# Nanobody design against an archaeal cupin domain

A proline flanked by aspartates sits in a loop of this target, a cupin type-2 domain-containing protein from unclassified Candidatus Bathyarchaeota, on a surface crowded with charged side chains. The binder is a 119-residue nanobody. All structures here are computed, and so are the verdicts on binding; nothing is measured.

Target: MAKIFEVKDASSTTTVGRGTTYRLINEDVGAQRIGVMLIDLEPEMTATGIHYHRKRESAYIVLQGSATLMLNGTEHHLEANRVVFLSPGDRHGIIRTGKEGFRMIEVYSPLDPDRVEVQA

Starting nanobody: QVQLVESGGGLVQAGGSLRLSCAASGYISSFSGVGWYRQAPGKERELVAGIKTKTDRTYYADSVKGRFTISRDNAKNTVYLQMNSLKPEDTAVYYCAAYDWDFDYVQYWGQGTQVTVSS

A model of the two together, with the target as the first chain:
């Protein structure tokens, strides 16, 4: 059944030193195949975690601010209107954000978690 | 702020069983997901079983389906992994993790417990 709601009413998780993830679309709203999150990272955040997924495809759609994406060993600049498609096995992580922070939509499928952490 | 402490690892013969426990210092229900990762020698750390705290929906990696069962006891603030029909390939350090189920981001790691399966 279709649902209409506002981002502010969605379930969210805030991690100090990283940012806030809003869970917009998942099984809680009846989705079976797609997930959608709004990810709002703090200014000048740094991180070292790199991971990949065994089955999940993901897309990043950048809305605001800037970040550096490590993707398969190469750094890539992300800014508004940039889109990233991630296939299973693509090793990636956002390793830092710009001075105004970073906001994006992540779409993913399937819903099951399947993250593999890559050692540095 | 939150500590996760694993126990129950050890040496077991192939075909045997072990039960891992993860005791948490904070409320497990405050995380969207809690689960078990493992890291075998020379391999990357991978999620093997998870449980979504809101719904008790479970996830199992294909390699452990039908053999491993995750459960939790909110009164004891503990998550369990029952491991049956163990194979040498299950030999790894097993880590308890609290994570964002949908984003698949690990917020807290335990220190790990060794499981060794001899043939």
């Amino acid at each position: 059944m279709a649902k209409i709601f506002e981002v502010k009413d969605a379930s969210s998780t805030t991690t100090v030193g990283r940012g806030t993830t809003y869970r917009l679309i998942n099984e809680d709203v009846g989705a079976q195949r797609i997930g959608v999150m709004l990810i709002d990272l703090e200014p000048e955040m740094t991180a070292t975690g790199i991971h990949y997924h065994r089955k999940r495809e993901s897309a990043y759609i950048v809305l605001q601010g800037s970040a550096t994406l490590m993707l398969n060993g190469t750094e890539h600049h992300l800014e508004a209107n940039r889109v990233v498609f991630l296939s299973p096995g693509d090793r990636h992580g956002i390793i830092r954000t710009g001075k105004e922070g970073f906001r994006m939509i992540e779409v993913y499928s399937p819903l099951d978690p399947d993250r593999v952490e890559v050692q540095a | 702020q939150v500590q996760l402490v694993e126990s129950g690892g050890g040496l077991v013969q192939a075909g045997g069983s072990l039960r891992l426990s993860c005791a948490a210092s904070g409320y497990i229900s405050s995380f969207s997901g809690v689960g078990w990762y493992r890291q075998a020698p020379g391999k990357e750390r991978e999620l093997v079983a998870g449980i979504k705290t809101k719904t008790d929906r479970t996830y199992y990696a294909d390699s452990v389906k039908g053999r491993f069962t995750i459960s939790r006891d909110n009164a004891k603030n503990t998550v369990y992994l029952q491991m049956n029909s163990l194979k040498p390939e299950d030999t790894a350090v097993y880590y308890c993790a609290a994570y964002d189920w949908d984003f698949d981001y690990v917020q807290y790691w335990g220190q790990g417990t060794q499981v060794t399966v001899s043939s």

Numbering is sequential along each chain rather than by an antibody scheme. The proline is target Pro113, and binder Leu47, Tyr59, Trp101 and Asp104 initially rest against it. The nanobody's framework and CDR2 form salt bridges around the site, while CDR3 reaches toward target Arg18, Arg23, Met37 and Arg115. Each step modifies the current lead, the best design up to that point.

## 1. Asp102→Thr

Against the target, Asp102→Thr makes for a binder of about the same predicted strength. In CDR3, the aspartate forms a salt bridge with target Arg23 and a hydrogen bond to Asn26, but also lies near the like-charged Glu27. Threonine instead nestles against target Tyr108 and hydrogen-bonds to it. Relief from repulsion may offset the lost bridge. The starting design remains the lead.

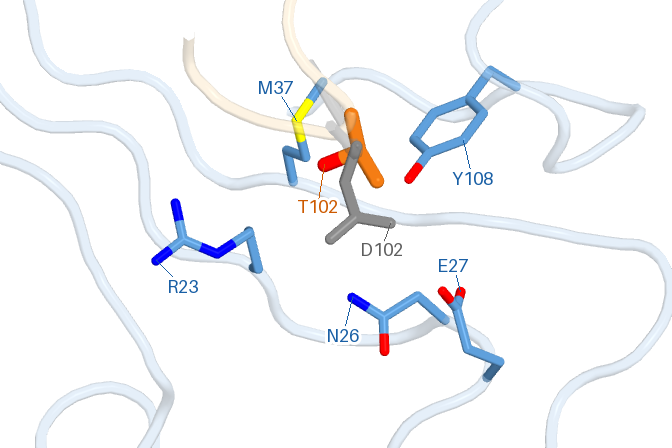
Asp102→Thr beside target Arg23, Asn26, Glu27 and Tyr108, with the old side chain gray, the new one orange and target residues blue. Each close-up shows one of several predicted models, with close polar atoms joined by dashes; only those that persist from model to model count as bonds in the text.

## 2. Asp102→Thr/Tyr105→Ile

The Asp102→Thr/Tyr105→Ile variant's modelled grip is looser than before. No reliable pose emerges, so its contacts are unknown. Since Thr102 alone is tolerated, the loss points to isoleucine, at least in this pairing. Tyr105 in CDR3 lies against target Arg18, and a branched aliphatic group may replace its flat ring poorly.

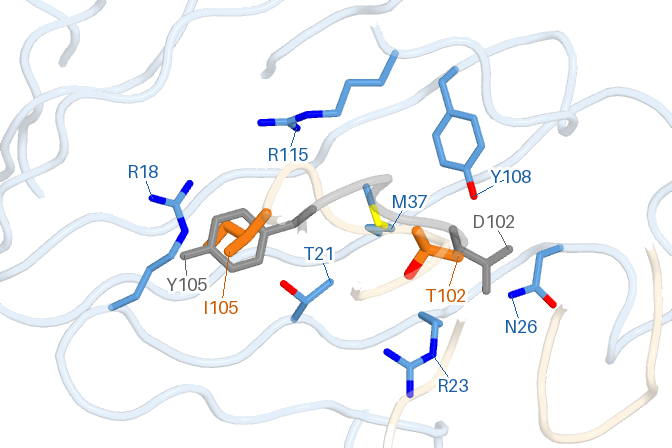
Asp102→Thr/Tyr105→Ile near target Arg18, Arg23 and Tyr108.

## 3. Lys52→Gln/Asp104→Glu

With Lys52→Gln/Asp104→Glu introduced, expected affinity falls. Lys52 in CDR2 bridges to target Glu27 and Asp28, which neutral glutamine cannot do. Asp104 in CDR3 hydrogen-bonds to the backbone of target Asp114 and Arg115, a geometry that a longer acid could upset. The complex cannot be placed with confidence, and either substitution could be responsible.

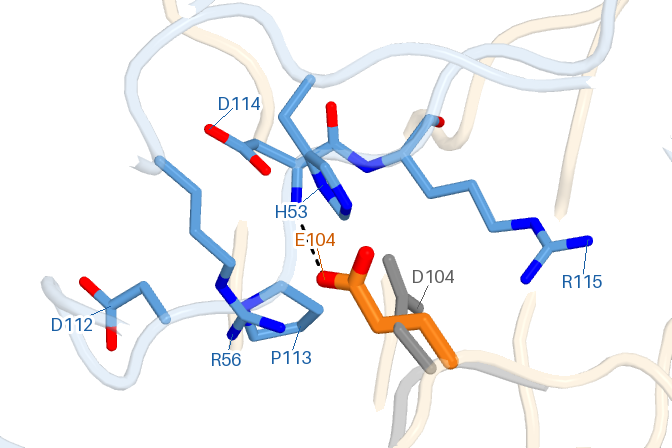
Asp104→Glu near target Pro113, Asp114 and Arg115.

## 4. Phe103→Lys/Tyr105→Leu

Predicted affinity for Phe103→Lys/Tyr105→Leu goes down sharply, and the pose is uncertain. The original CDR3 rings cover target Thr21 and Met37 (Phe103) and Arg18 (Tyr105). Removing both while bringing a positive charge to an arginine-rich surface is plausibly costly, though the effects cannot be separated.

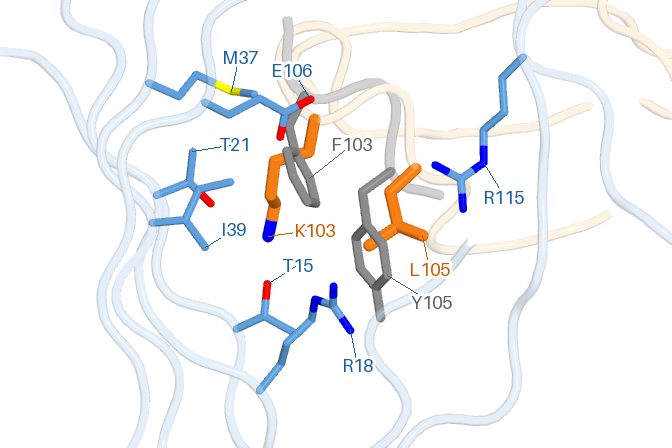
Phe103→Lys/Tyr105→Leu among target Arg18, Thr21 and Met37.

## 5. Asp102→Gln

Asp102→Gln makes for a worse binder in the prediction, with no trustworthy pose. Glutamine cannot keep the salt bridge to target Arg23, but neither can the tolerated threonine. Perhaps the longer neutral side chain finds no compensating contact like threonine's with target Tyr108. The lead is still the starting design.

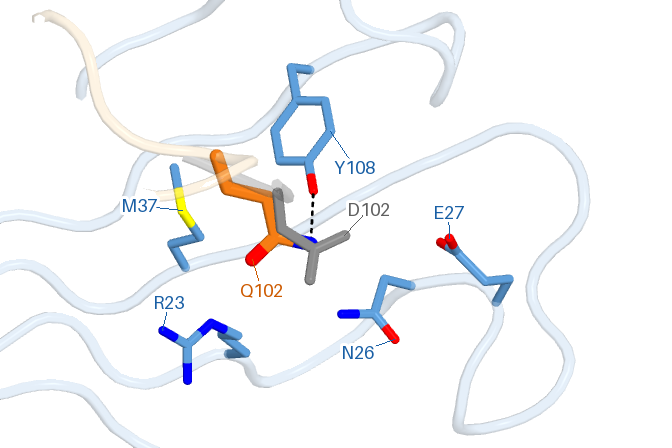
Asp102→Gln beside target Arg23, Asn26 and Tyr108.

## 6. Ser32→Asn/Asp100→Ser

The Ser32→Asn/Asp100→Ser variant's computed grip is tighter, and it becomes the current lead. Position 32 in CDR1 only grazes target Arg23, before and after. In CDR3, position 100 trades its salt bridge with Arg23 for hydrogen bonds to target Thr15 and, through the backbone, Thr13.

Binder Trp101 moves from target Pro113 to Arg18, binder Tyr37 meets target Glu117, and binder Lys52 loses its bridge to target Asp28. The visible change centers on position 100, but neither substitution is tested alone.

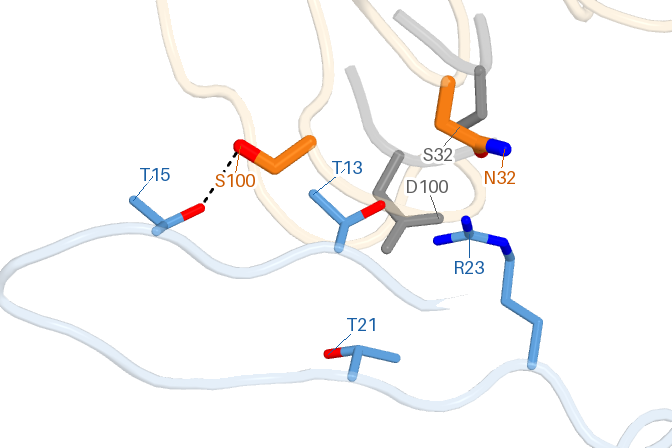
Ser32→Asn/Asp100→Ser near target Thr13, Thr15 and Arg23.

## 7. Asn32→Leu/Asp102→Leu

With Asn32→Leu/Asp102→Leu introduced, modelled affinity falls steeply. Leu32 settles against target Arg23, while position 102 leaves that arginine for target Thr21. Binder Ser100 loses its bond to target Thr15, and binder Trp101 parts from target Arg18. Hydrophobic side chains seem to displace the loop on this polar patch, so the pair is dropped.

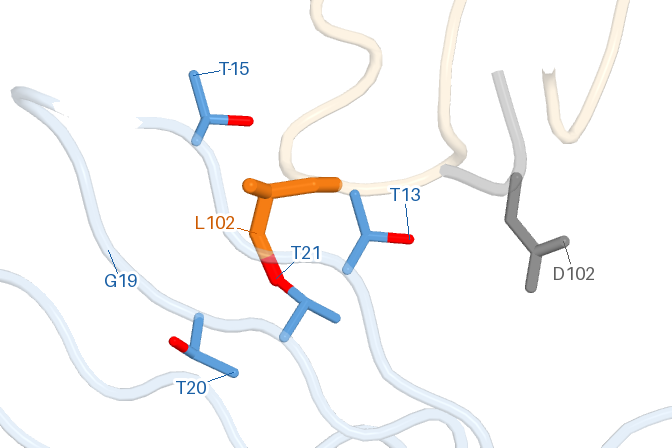
Asp102→Leu near target Thr13, Thr15 and Thr21, with the old binder superimposed on the new pose.

## 8. Asp102→Thr/Tyr105→Asn

Predicted affinity for Asp102→Thr/Tyr105→Asn goes down a long way, and no dependable pose is found. The lead has Asp102 against target Arg23 and Tyr105 against target Arg18. Losing the ring is again the likelier cause, although Thr102 has only been tested alone in the starting design.

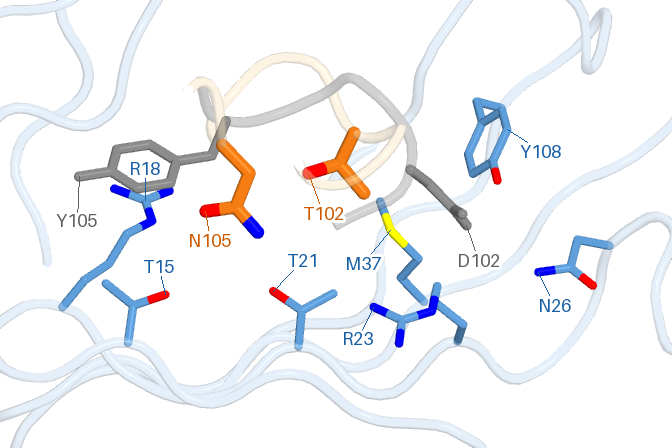
Asp102→Thr/Tyr105→Asn near target Arg18, Arg23 and Tyr108.

## 9. Ser100→Asn/Tyr105→Phe

Ser100→Asn/Tyr105→Phe makes for an essentially unchanged binder by prediction, so the lead stands. Asn100 only brushes target Thr13 and Thr15, suggesting that serine's hydrogen bonds there are dispensable. Phe105 preserves the contact with target Arg18. Set beside isoleucine, leucine and asparagine, this implies that the ring, which can stack on a guanidinium group, matters more than the hydroxyl.

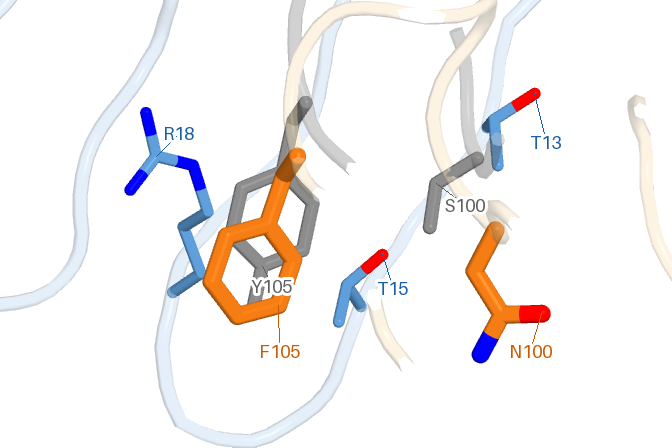
Ser100→Asn/Tyr105→Phe beside target Thr13, Thr15 and Arg18.

## 10. Phe103→Ser

The Phe103→Ser variant's expected grip is tighter than before, and it takes over as lead. In the previous lead, Phe103 leans on target Pro113; serine only skims target Met37 and Arg115. Binder Trp101 returns to Pro113 and binder Lys52 regains target Asp28, while binder Ser100 lets go of target Thr13 and Thr15. This substitution earns the credit alone, probably because less bulk lets its neighbors seat better.

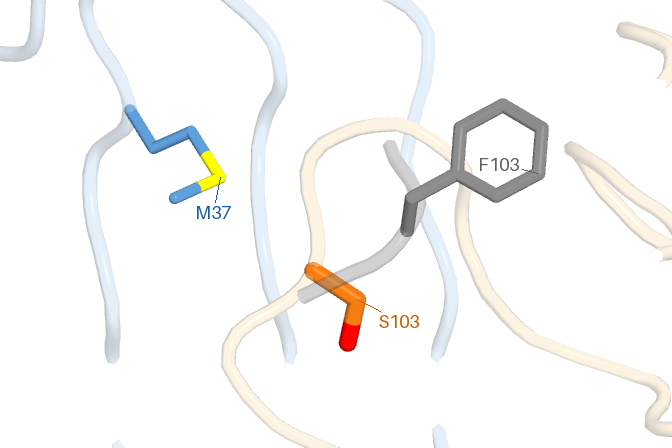
Phe103→Ser near target Met37, with the old binder superimposed on the new pose.

## 11. Ser100→Thr/Asp102→Tyr

With Ser100→Thr/Asp102→Tyr introduced, computed affinity drops heavily. Ser100 now hydrogen-bonds to target Arg23, and threonine exchanges that for contact with target Thr13. Tyr102 bonds to target Glu27 but gives up aspartate's contact with Arg23 and its hydrogen bonds to target Asn26 and Tyr108. Abandoning Arg23 from both positions may contribute to the loss, and the pair is not kept.

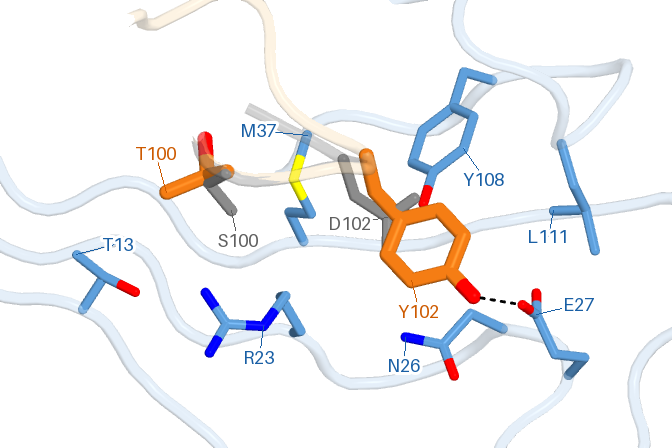
Ser100→Thr/Asp102→Tyr among target Thr13, Arg23, Asn26, Glu27 and Tyr108.

## 12. Tyr99→Phe/Asp104→Gly

Predicted affinity for Tyr99→Phe/Asp104→Gly goes up, making it the current lead. Tyr99 in CDR3 has only slight contact with target Pro113, and phenylalanine has no consistent partner. Gly104 sheds aspartate's salt bridge to target Arg18 and its contact with Ile39, yet keeps the backbone hydrogen bond to target Arg115.

Binder Asp102 and Ser103 now both press against target Met37, and the backbone of Asp102 bonds to target Arg56. Glycine's flexibility may let the loop settle closer, though a contribution from Phe99 cannot be excluded.

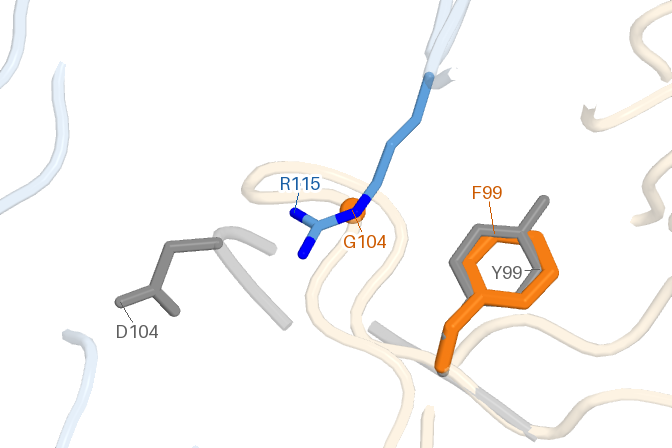
Tyr99→Phe/Asp104→Gly near target Arg115, with the old binder superimposed on the new pose.

## 13. Ser30→Tyr/Tyr59→Ser

Against the target, Ser30→Tyr/Tyr59→Ser makes for a binder predicted to be about as good, and is not adopted. Ser30 in CDR1 scarcely reaches target Thr13, and tyrosine finds no lasting contact. In CDR2, Ser59 still meets target Asp112 and Pro113 but loses Asp114. New contacts, including binder Phe99 with Pro113, may make up for the missing ring.

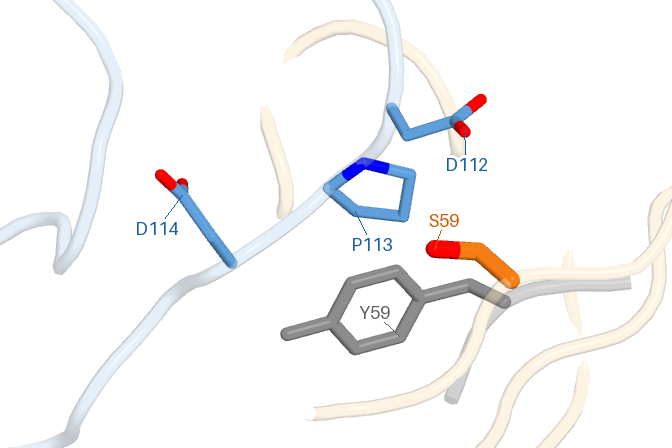
Tyr59→Ser beside target Asp112, Pro113 and Asp114.

## 14. Asp102→Pro/Ser103→Arg

The Asp102→Pro/Ser103→Arg variant's modelled grip is far looser. Proline keeps the backbone bond to target Arg56 but loses the contact with Arg23 and the hydrogen bonds to Asn26 and Tyr108. Arg103 gains a salt bridge to target Glu106 but sits close to the like-charged Arg18, and binder Trp109 leaves target Glu117. The new bridge apparently cannot repay these costs.

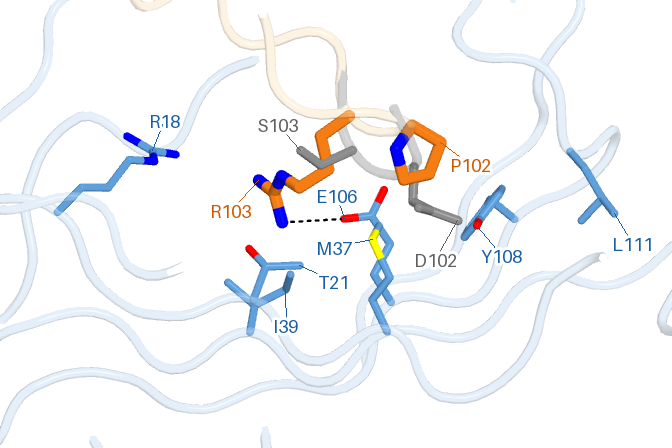
Asp102→Pro/Ser103→Arg among target Arg18, Met37, Glu106 and Tyr108.

## 15. Asn32→Thr/Asp102→Glu

With Asn32→Thr/Asp102→Glu introduced, expected affinity holds steady, as does the lead. Thr32 makes fuller contact with target Arg23. Glu102 retains target Arg23, Met37, Asn26 and Arg56, loses the bond to Tyr108, and has Asp28 as its like-charged neighbor in place of Glu27. Keeping the acid may explain why it fares better than glutamine, though the surrounding designs differ.

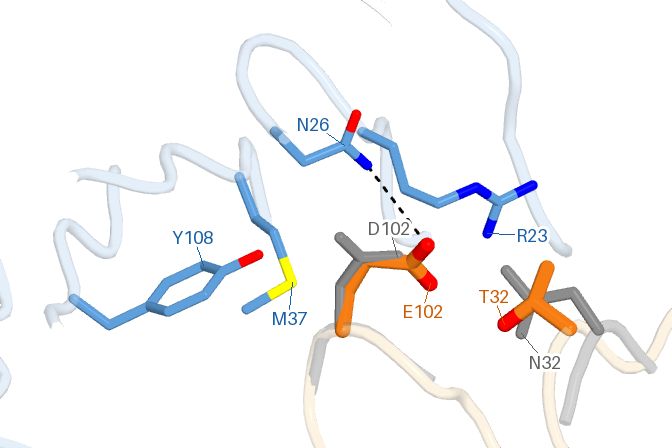
Asn32→Thr/Asp102→Glu beside target Arg23, Asn26, Met37 and Tyr108.

## 16. Ser103→Tyr/Val106→Pro

Predicted affinity for Ser103→Tyr/Val106→Pro goes down markedly. Tyr103 still touches target Met37 but loses the backbone bond to target Arg115, and binder Asp102 comes away from Met37. Pro106 in CDR3 lies against target Arg115 and Glu117, whereas valine hardly reaches Glu117. Renewed bulk at 103 is a likely cause, but proline may also constrain the loop.

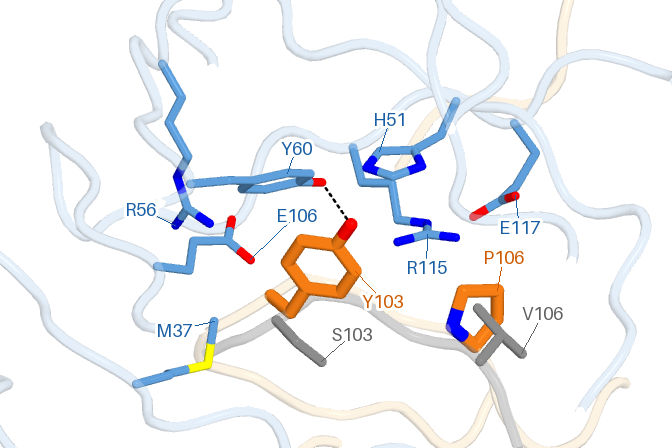
Ser103→Tyr/Val106→Pro near target Met37, Arg115 and Glu117.

## 17. Val34→Met

Val34→Met makes for an unchanged binder in the models and is not carried forward. Neither side chain at this CDR1 position contacts the target consistently. Binder Tyr37 gains contact with target Glu117, without evident benefit.

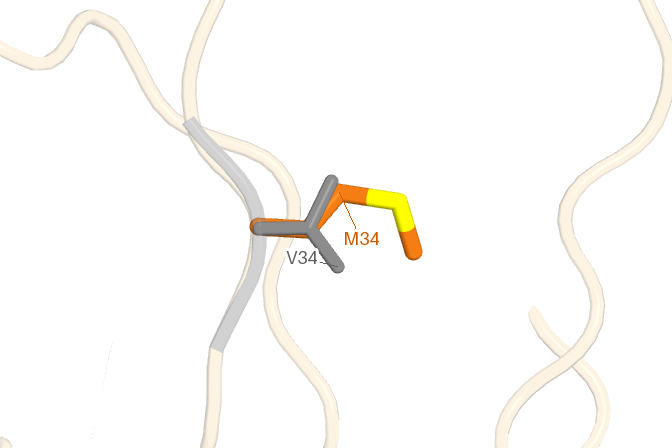
Val34→Met, with no target residue close enough to be drawn.

## The best design and what the target favors

The best design is the lead from step 12, carrying Ser32→Asn/Tyr99→Phe/Asp100→Ser/Phe103→Ser/Asp104→Gly. It is predicted to bind far better than the start, with a confidently modelled interface.

Final nanobody: QVQLVESGGGLVQAGGSLRLSCAASGYISSFNGVGWYRQAPGKERELVAGIKTKTDRTYYADSVKGRFTISRDNAKNTVYLQMNSLKPEDTAVYYCAAFSWDSGYVQYWGQGTQVTVSS

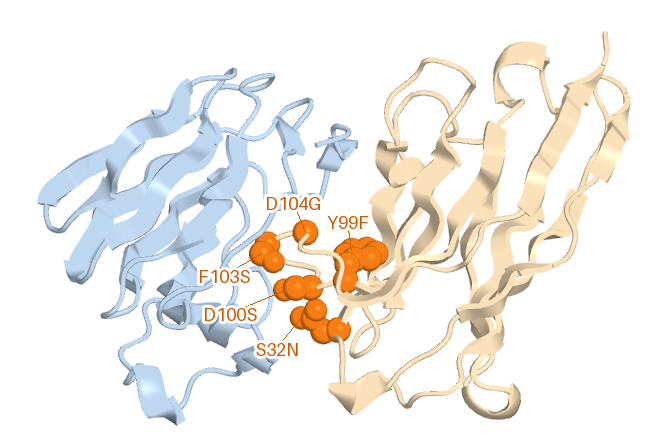
The final complex, with the target pale blue, the binder pale orange and side chains that differ from the start as orange spheres.

The predicted interface rests on complementary charges around CDR3. Binder Glu44, Glu46 and Asp62 pair with target Arg91, Arg54 and Lys55, respectively, and binder Lys52 and Arg57 face the acidic patch at target Glu27. Binder Arg45 and Leu47 form backbone hydrogen bonds with target Glu117 and Arg115, while binder Leu47, Tyr59 and Trp101 cover target Pro113. Most of these positions are untested, so their importance is inferred from the structure.

Within CDR3, the predictions favor a small serine at 103 and, on paired evidence, glycine at 104, both bonding through their backbones to target Arg115. They favor an aromatic ring at 105 against target Arg18 and accept serine or asparagine at 100. Position 102 suits aspartate, with glutamate or threonine tolerated in some designs.

The predictions disfavor glutamine at 102 and, in pairs, leucine, tyrosine or proline there, bulky or positive residues at 103, and non-aromatic residues at 105. On this target, they favor a compact CDR3 that fits closely, even at the price of a salt bridge.